Substitutions in an antibody Fv against a phage protein

The target was a phage protein from unclassified Caudoviricetes, possibly a single domain of it: MSIKSELREYAQEQYDPVKEKIIDSIRDSIRGGESNTKVYWASWGYDEVVPSFSLIDKVMNEIDLPYEHDFGNESIGVSIDISELYERGE

The starting Fv, numbered sequentially within VH and within VL, was: VH: QVQLQESGPGLVKPSETLSLTCTVSGGSLSGNSSSWVRQPPGKGLEWIGYIANGRSIYYNPSLKSRLTISVDMSKSQFSLTLSSATAADTAVYYCARADYELRINGFAYWGQGTLVTVSS VL: DIVMTQSPLSLPVTPGEPASISCRSSQSLLDEYGDEKLAWYLQKPGQSPQLLIYLVSKRLSGVPDRFSGSGSGTDFTLKISRVEAEDVGVYYCMQRDFSSATFGQGTRLEIK

All structures and binding changes described here were predicted by computation, and none was measured experimentally.

Round 1 tested VL S99G, at a CDR-L3 serine with no stable target contact. The modelled interface improved, and this variant became the working design. The glycine only grazed target E68, but VL D97 gained a salt bridge to target K38, while VH R103 lost a hydrogen bond to the target S75 backbone. Glycine's flexibility may have let the loop settle differently.

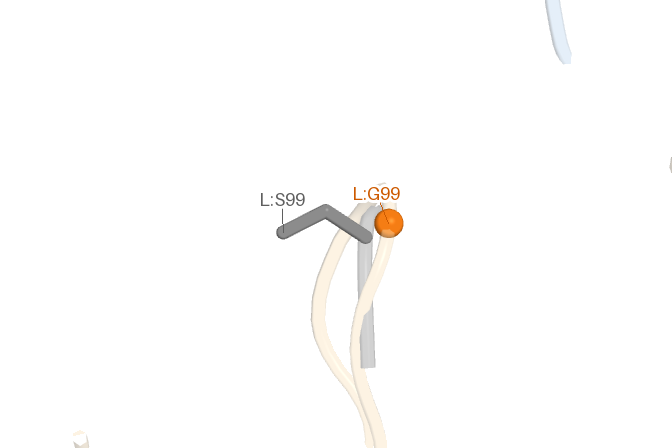
VL S99G, with no target residue near enough to draw; close-ups show old side chains in gray, new ones in orange and target residues in blue. Throughout, dashed lines are the polar contacts of just the one model drawn; a bond that most other predictions lack is treated as absent in the text.

Round 2 combined VH R55E + Y100N with VL K37T + K58L. VH R55 and VL K37 formed salt bridges to target D64 and D70. VH Y100 hydrogen-bonded to target E68 and lay against H69 and F71, and VL K58 brushed target N73. The result was a large predicted loss, and the set was discarded. The Fv could not be placed reliably. Removing two salt bridges and an aromatic ring, while putting an acid near D64, plausibly explained this.

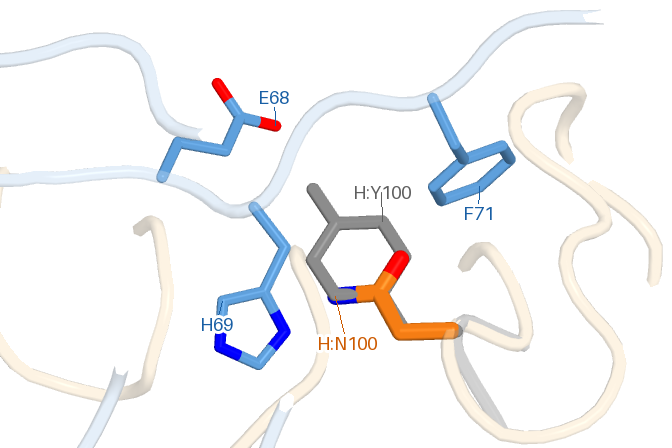
VH Y100N, overlaid on the earlier pose, with target E68, H69 and F71.

Round 3 tried VH Y100Q + N105L, at two CDR-H3 residues that both rested against target F71. The modelled interface deteriorated sharply, leaving no dependable binding geometry, and neither was kept. Loss of the tyrosine ring, shared with round 2, was a possible cause, although it was never tested alone.

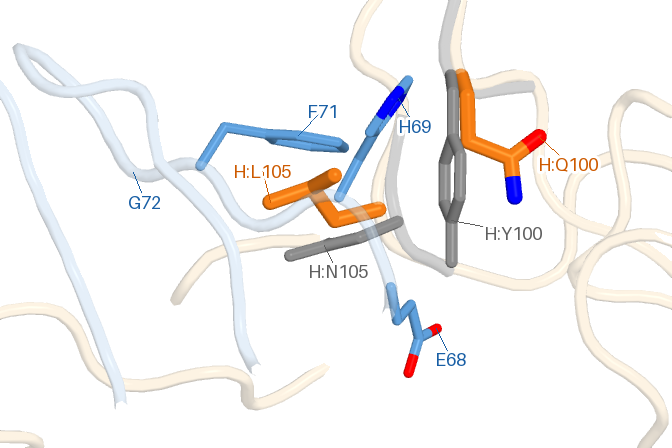
VH Y100Q + N105L, overlaid on the earlier pose, with target E68, H69, F71 and G72.

Round 4 introduced VL K37M + K58H + R96N + F98T. VL K37 and R96 paired with target D70 and E68, and VL K58 lightly touched target N73. VL F98 covered target N36, E68 and S79 to D81. The predicted effect was strongly negative, and the set was dropped. The docking became uncertain, probably because two complementary charges and a broad aromatic contact disappeared together.

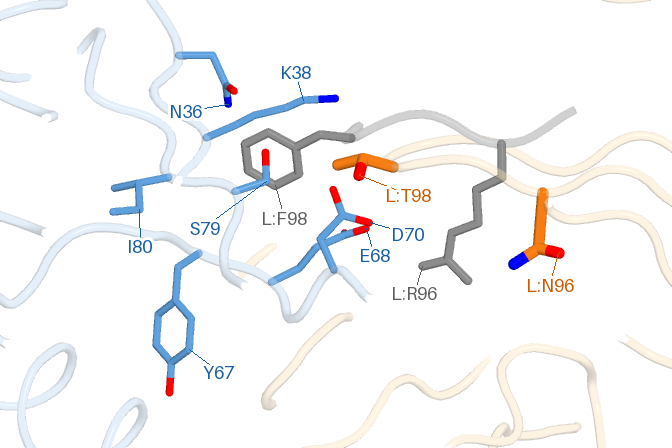
VL F98T + R96N, with target residues including N36, E68, D70, S79 and I80.

Round 5 joined VH R103F + N105K to VL L55K + R96M. Both VH residues contacted target F71, VL L55 lay against target G72, and VL R96 paired with target E68. The combination was predicted to diminish binding greatly and was rejected. With no trustworthy pose, the cause was unclear, but methionine could not replace the salt bridge, and lysines may have suited the nonpolar patch poorly.

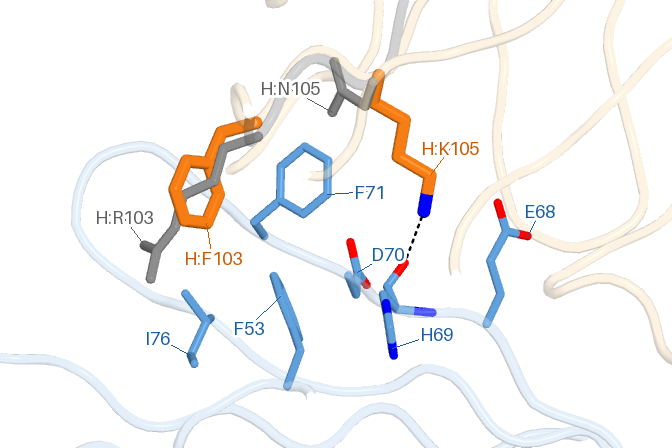
VH R103F + N105K, with target residues including F53, H69, F71 and I76.

Round 6 tested VH R103Q alone, replacing the CDR-H3 arginine that leaned on target F71. A large predicted loss followed, so arginine stayed. No reliable complex emerged, and the contacts did not explain why this design depended so heavily on one residue.

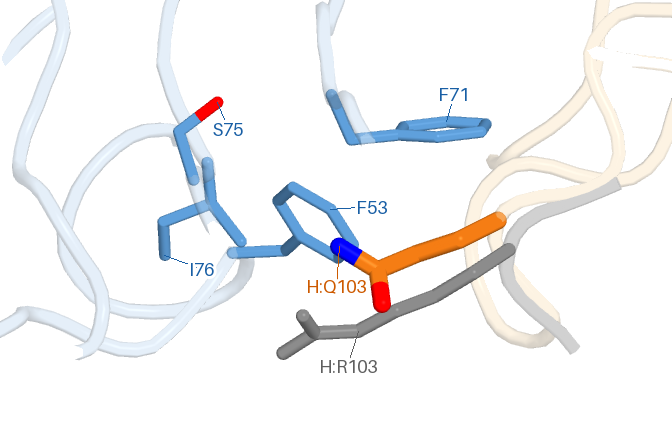
VH R103Q, overlaid on the earlier pose, with target F53, F71, S75 and I76.

Round 7 made VH N53W with VL E32D + K58T + F98W. VH N53 lay against target Y67 and hydrogen-bonded to its backbone. VL E32 and K58 grazed target K38 and N73, and VL F98 held its broad patch. The variant was inferior by the score and was set aside. VH W53 made only glancing contacts, VL W98 retained just target E68 and S79, and VL D35 lost a hydrogen bond to target N73. The bulkier rings apparently fitted less well, though neither was isolated.

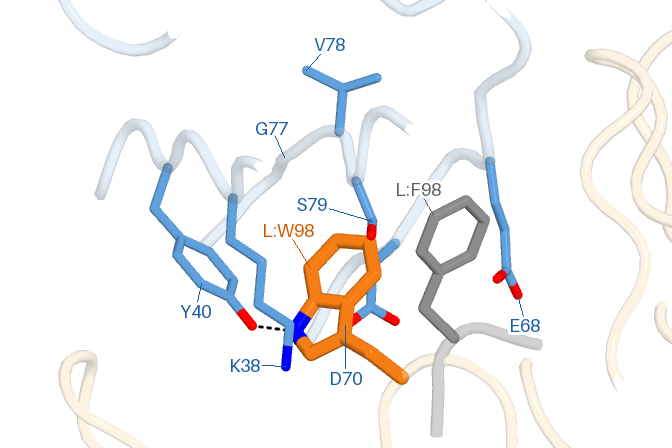
VL F98W, with target residues including K38, Y40, E68, D70 and S79.

Round 8 combined VH N105I + G106D with VL R96K + D97E. VH N105 contacted target F71, VH G106 had no steady partner, and VL R96 and D97 formed salt bridges to target E68 and K38. This gave a predicted gain, and all four entered the working design. VH I105 stayed against F71 and VL K96 preserved the E68 bridge, whereas VL E97 lost the K38 bridge and VH D106 made no lasting contact. VH Y100 exchanged target E68 for F53, VH R55 gained a hydrogen bond to target N61, and VL D31 came near the like-charged target D70. A more hydrophobic partner for F71 may have helped, but the credit belonged to the set.

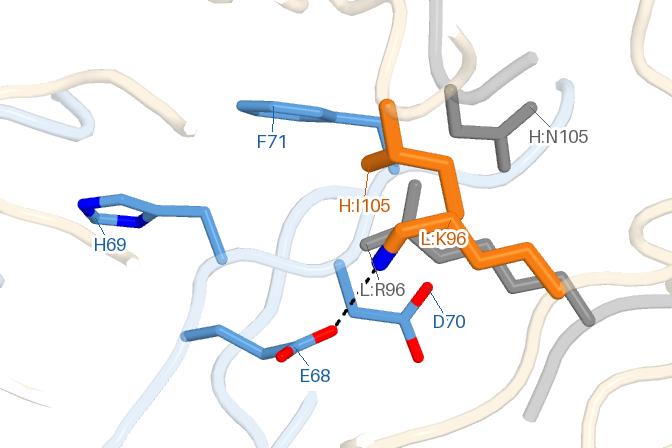
VH N105I + R96K of VL, with target E68, H69, D70 and F71.

Round 9 repeated VH R103Q in the new working design, where the arginine still contacted target F71. The predicted effect was neutral, and the substitution was not adopted. Glutamine maintained that contact, while VL Y33 gained target K38 and VL F98 lost target N36. The contrast with round 6 suggested that the round 8 substitutions had made the arginine dispensable.

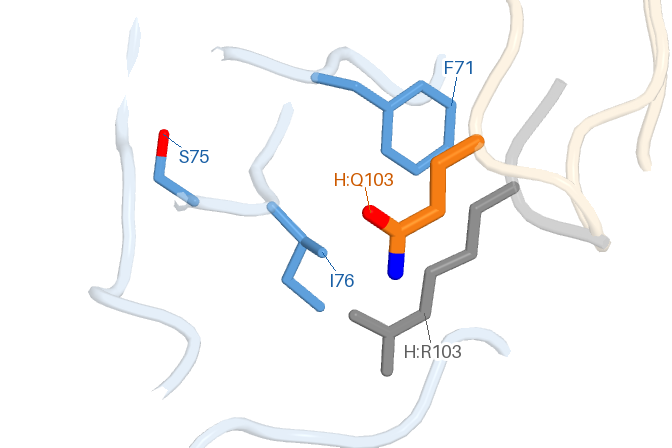
VH R103Q, with target F71, S75 and I76.

Round 10 examined VL Y33F, at a CDR-L1 tyrosine resting on target Y40. Predicted binding was essentially unchanged, and tyrosine was retained. Phenylalanine kept the Y40 contact and added target A42 and S75, which suggested that the hydroxyl contributed little.

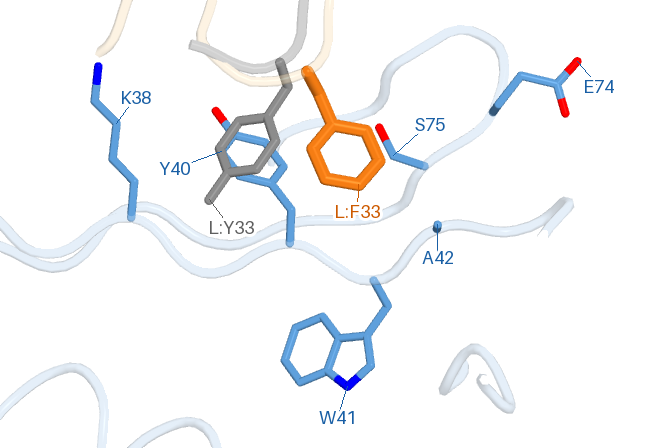
VL Y33F, with target residues including K38, Y40, A42 and S75.

Round 11 tested VH A52H, at a CDR-H2 alanine lying against target E68. The modelled interface deteriorated, so alanine remained. Histidine touched target Y67, E68 and H69, and VH N53 and Y58 gained hydrogen bonds to Y67. However, VH N53 no longer nestled against Y67, and VH Y100 lost target F53. The polar ring may have disturbed its neighbours more than its new contacts repaid.

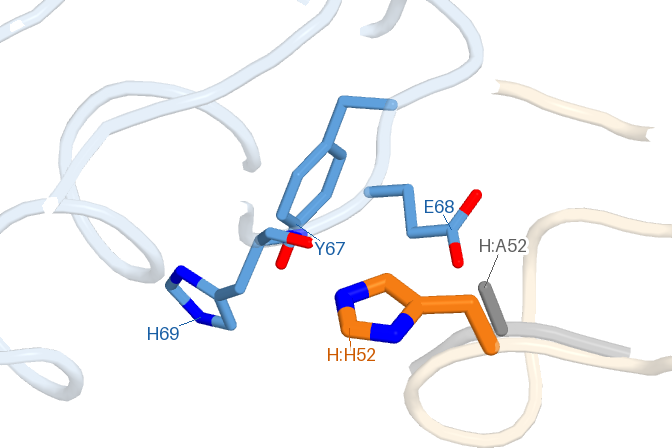
VH A52H, with target Y67, E68 and H69.

Round 12 paired VH R103P with VL D35G. The arginine contacted target F71, while the aspartate lay against target G72 and hydrogen-bonded to both the backbone and side chain of N73. The pair was predicted to diminish binding severely and was discarded. Proline reached target F53 and F71, but glycine scarcely met G72 and N73. VH S56 also lost its bond to the target Y67 backbone, and VH Y100 lost F53. Either the missing hydrogen bonds or proline's constraint on CDR-H3 could have been responsible.

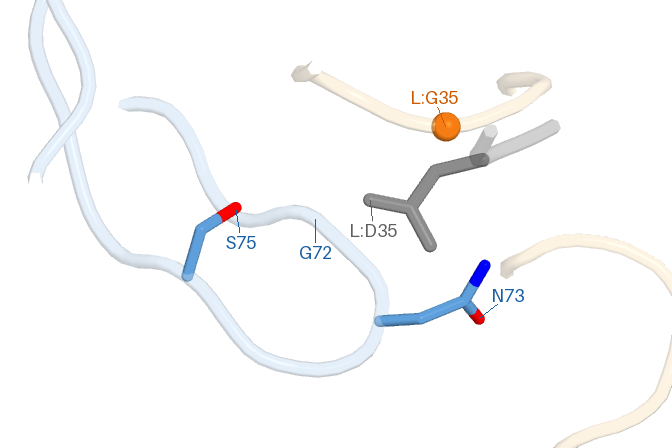
VL D35G, with target G72, N73 and S75.

Round 13 introduced VH G31S + G54P + I57P + R103Q. VH G31 grazed target F53 and D57, VH G54 and I57 had no stable contacts, and VH R103 lay against target F71. The modelled interface improved, and all four were carried forward. Serine sat more firmly against F53 and glutamine kept F71, although VH R55 lost its bond to target N61. Neither proline engaged the target, but they may have stiffened CDR-H2 in a useful shape. Since R103Q had been neutral in round 9, the other three were the likelier source of the gain.

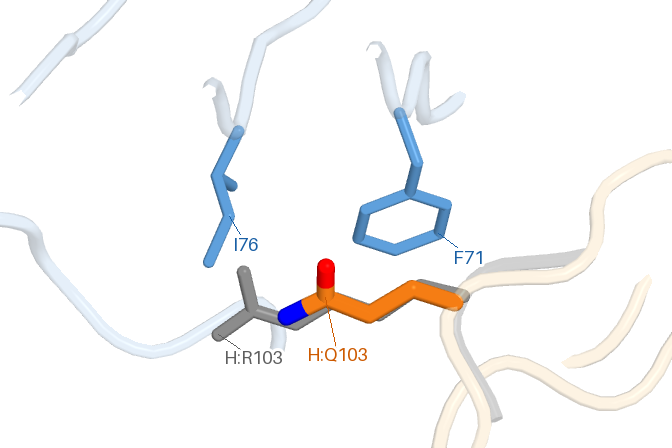
VH R103Q, with target F71 and I76.

Round 14 tried VH R55K with VL L55F. The arginine both lay against target D64 and formed a salt bridge with it, and the leucine contacted target G72 and N73. The predicted effect was negative, and both were rejected. Lysine kept the bridge without the close packing, while phenylalanine shifted to target F71 and G72. VL Y33 gained contacts, but VH E101 lost target F53. Charge alone may not have replaced the arginine's fit, or the new ring may have displaced nearby loops.

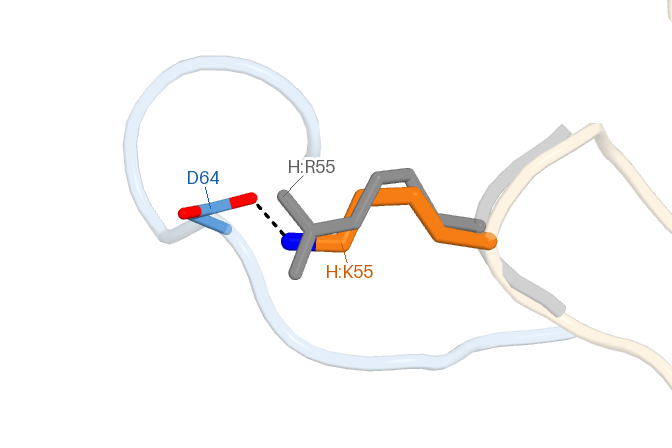
VH R55K, with target D64.

Round 15 tested VH N32Q, at a CDR-H1 position without a steady target contact. The modelled interface was about as good as before, and asparagine was kept. The longer amide also failed to engage the target, which probably explained the indifference.

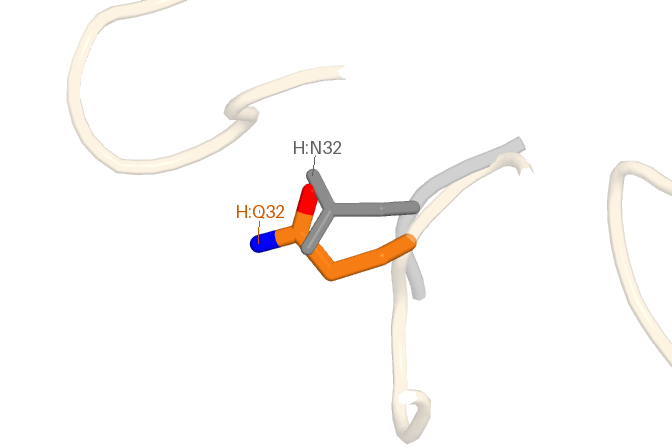
VH N32Q, with no target residue near enough to draw.

Round 16 combined VH A52L with VL K58N. The alanine contacted target E68, and the lysine only brushed target N73. The pair was predicted to boost binding and joined the working design. Leucine lay against target Y67 and H69, and asparagine hydrogen-bonded to N73. VH Y58 gained a bond to the Y67 backbone as VH N53 lost its Y67 contacts. Histidine had reached the same rings in round 11, so the gain may have reflected leucine's nonpolar character, the new bond to N73, or both.

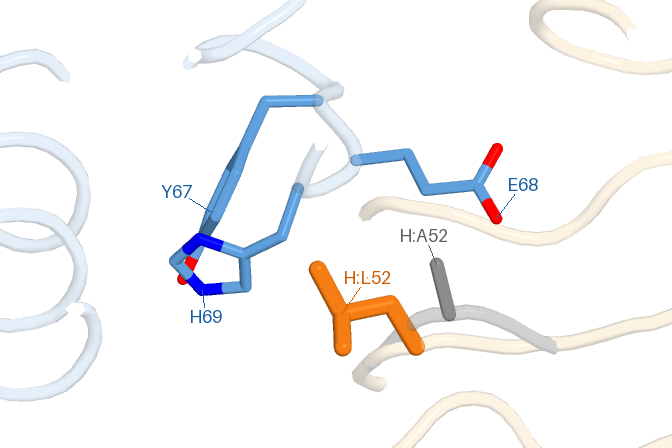
VH A52L, with target Y67, E68 and H69.

This variant was the best overall, with a confidently modelled interface and a large predicted gain over the start. It carried VH G31S + A52L + G54P + I57P + R103Q + N105I + G106D and VL K58N + R96K + D97E + S99G.

Its sequence was: VH: QVQLQESGPGLVKPSETLSLTCTVSGGSLSSNSSSWVRQPPGKGLEWIGYILNPRSPYYNPSLKSRLTISVDMSKSQFSLTLSSATAADTAVYYCARADYELQIIDFAYWGQGTLVTVSS VL: DIVMTQSPLSLPVTPGEPASISCRSSQSLLDEYGDEKLAWYLQKPGQSPQLLIYLVSNRLSGVPDRFSGSGSGTDFTLKISRVEAEDVGVYYCMQKEFGSATFGQGTRLEIK

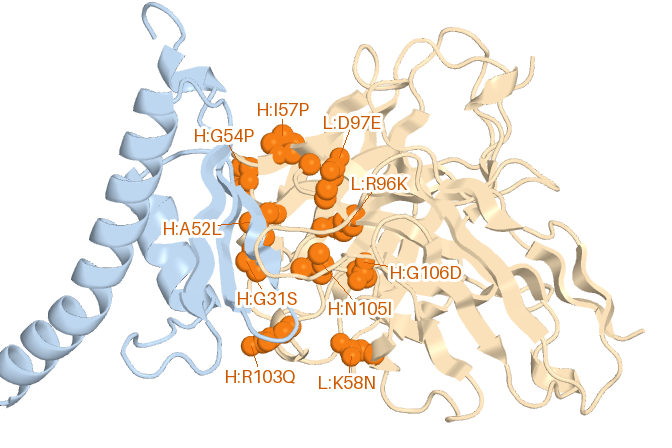
The final complex, with the target in pale blue, the Fv in pale orange and side chains that differ from the start as orange spheres.

For this target, the predictions favored positive charges opposite its acids: arginine at VH 55 for D64 and E84, lysine or arginine at VL 96 for E68, and lysine at VL 37 for D70. They favored aromatic or aliphatic partners for its exposed rings, with VH Y100 against F53, H69 and F71, VH I105 against F71, and VH L52 against Y67 and H69. VL F98 covered the strand surface around target S79 to D81, and either tyrosine or phenylalanine at VL 33 suited target Y40. Polar side chains supplied hydrogen bonds, VH S56 and Y58 to the target Y67 backbone and VL D35 and N58 to target N73.

The predictions disfavored histidine at VH 52, and glutamine at VH 103 until the surrounding loops had changed. They also disfavored combinations that removed the salt bridges to the target's acids, replaced VH Y100 or VL F98, or stripped away the VL D35 side chain, although those features were only ever altered alongside others.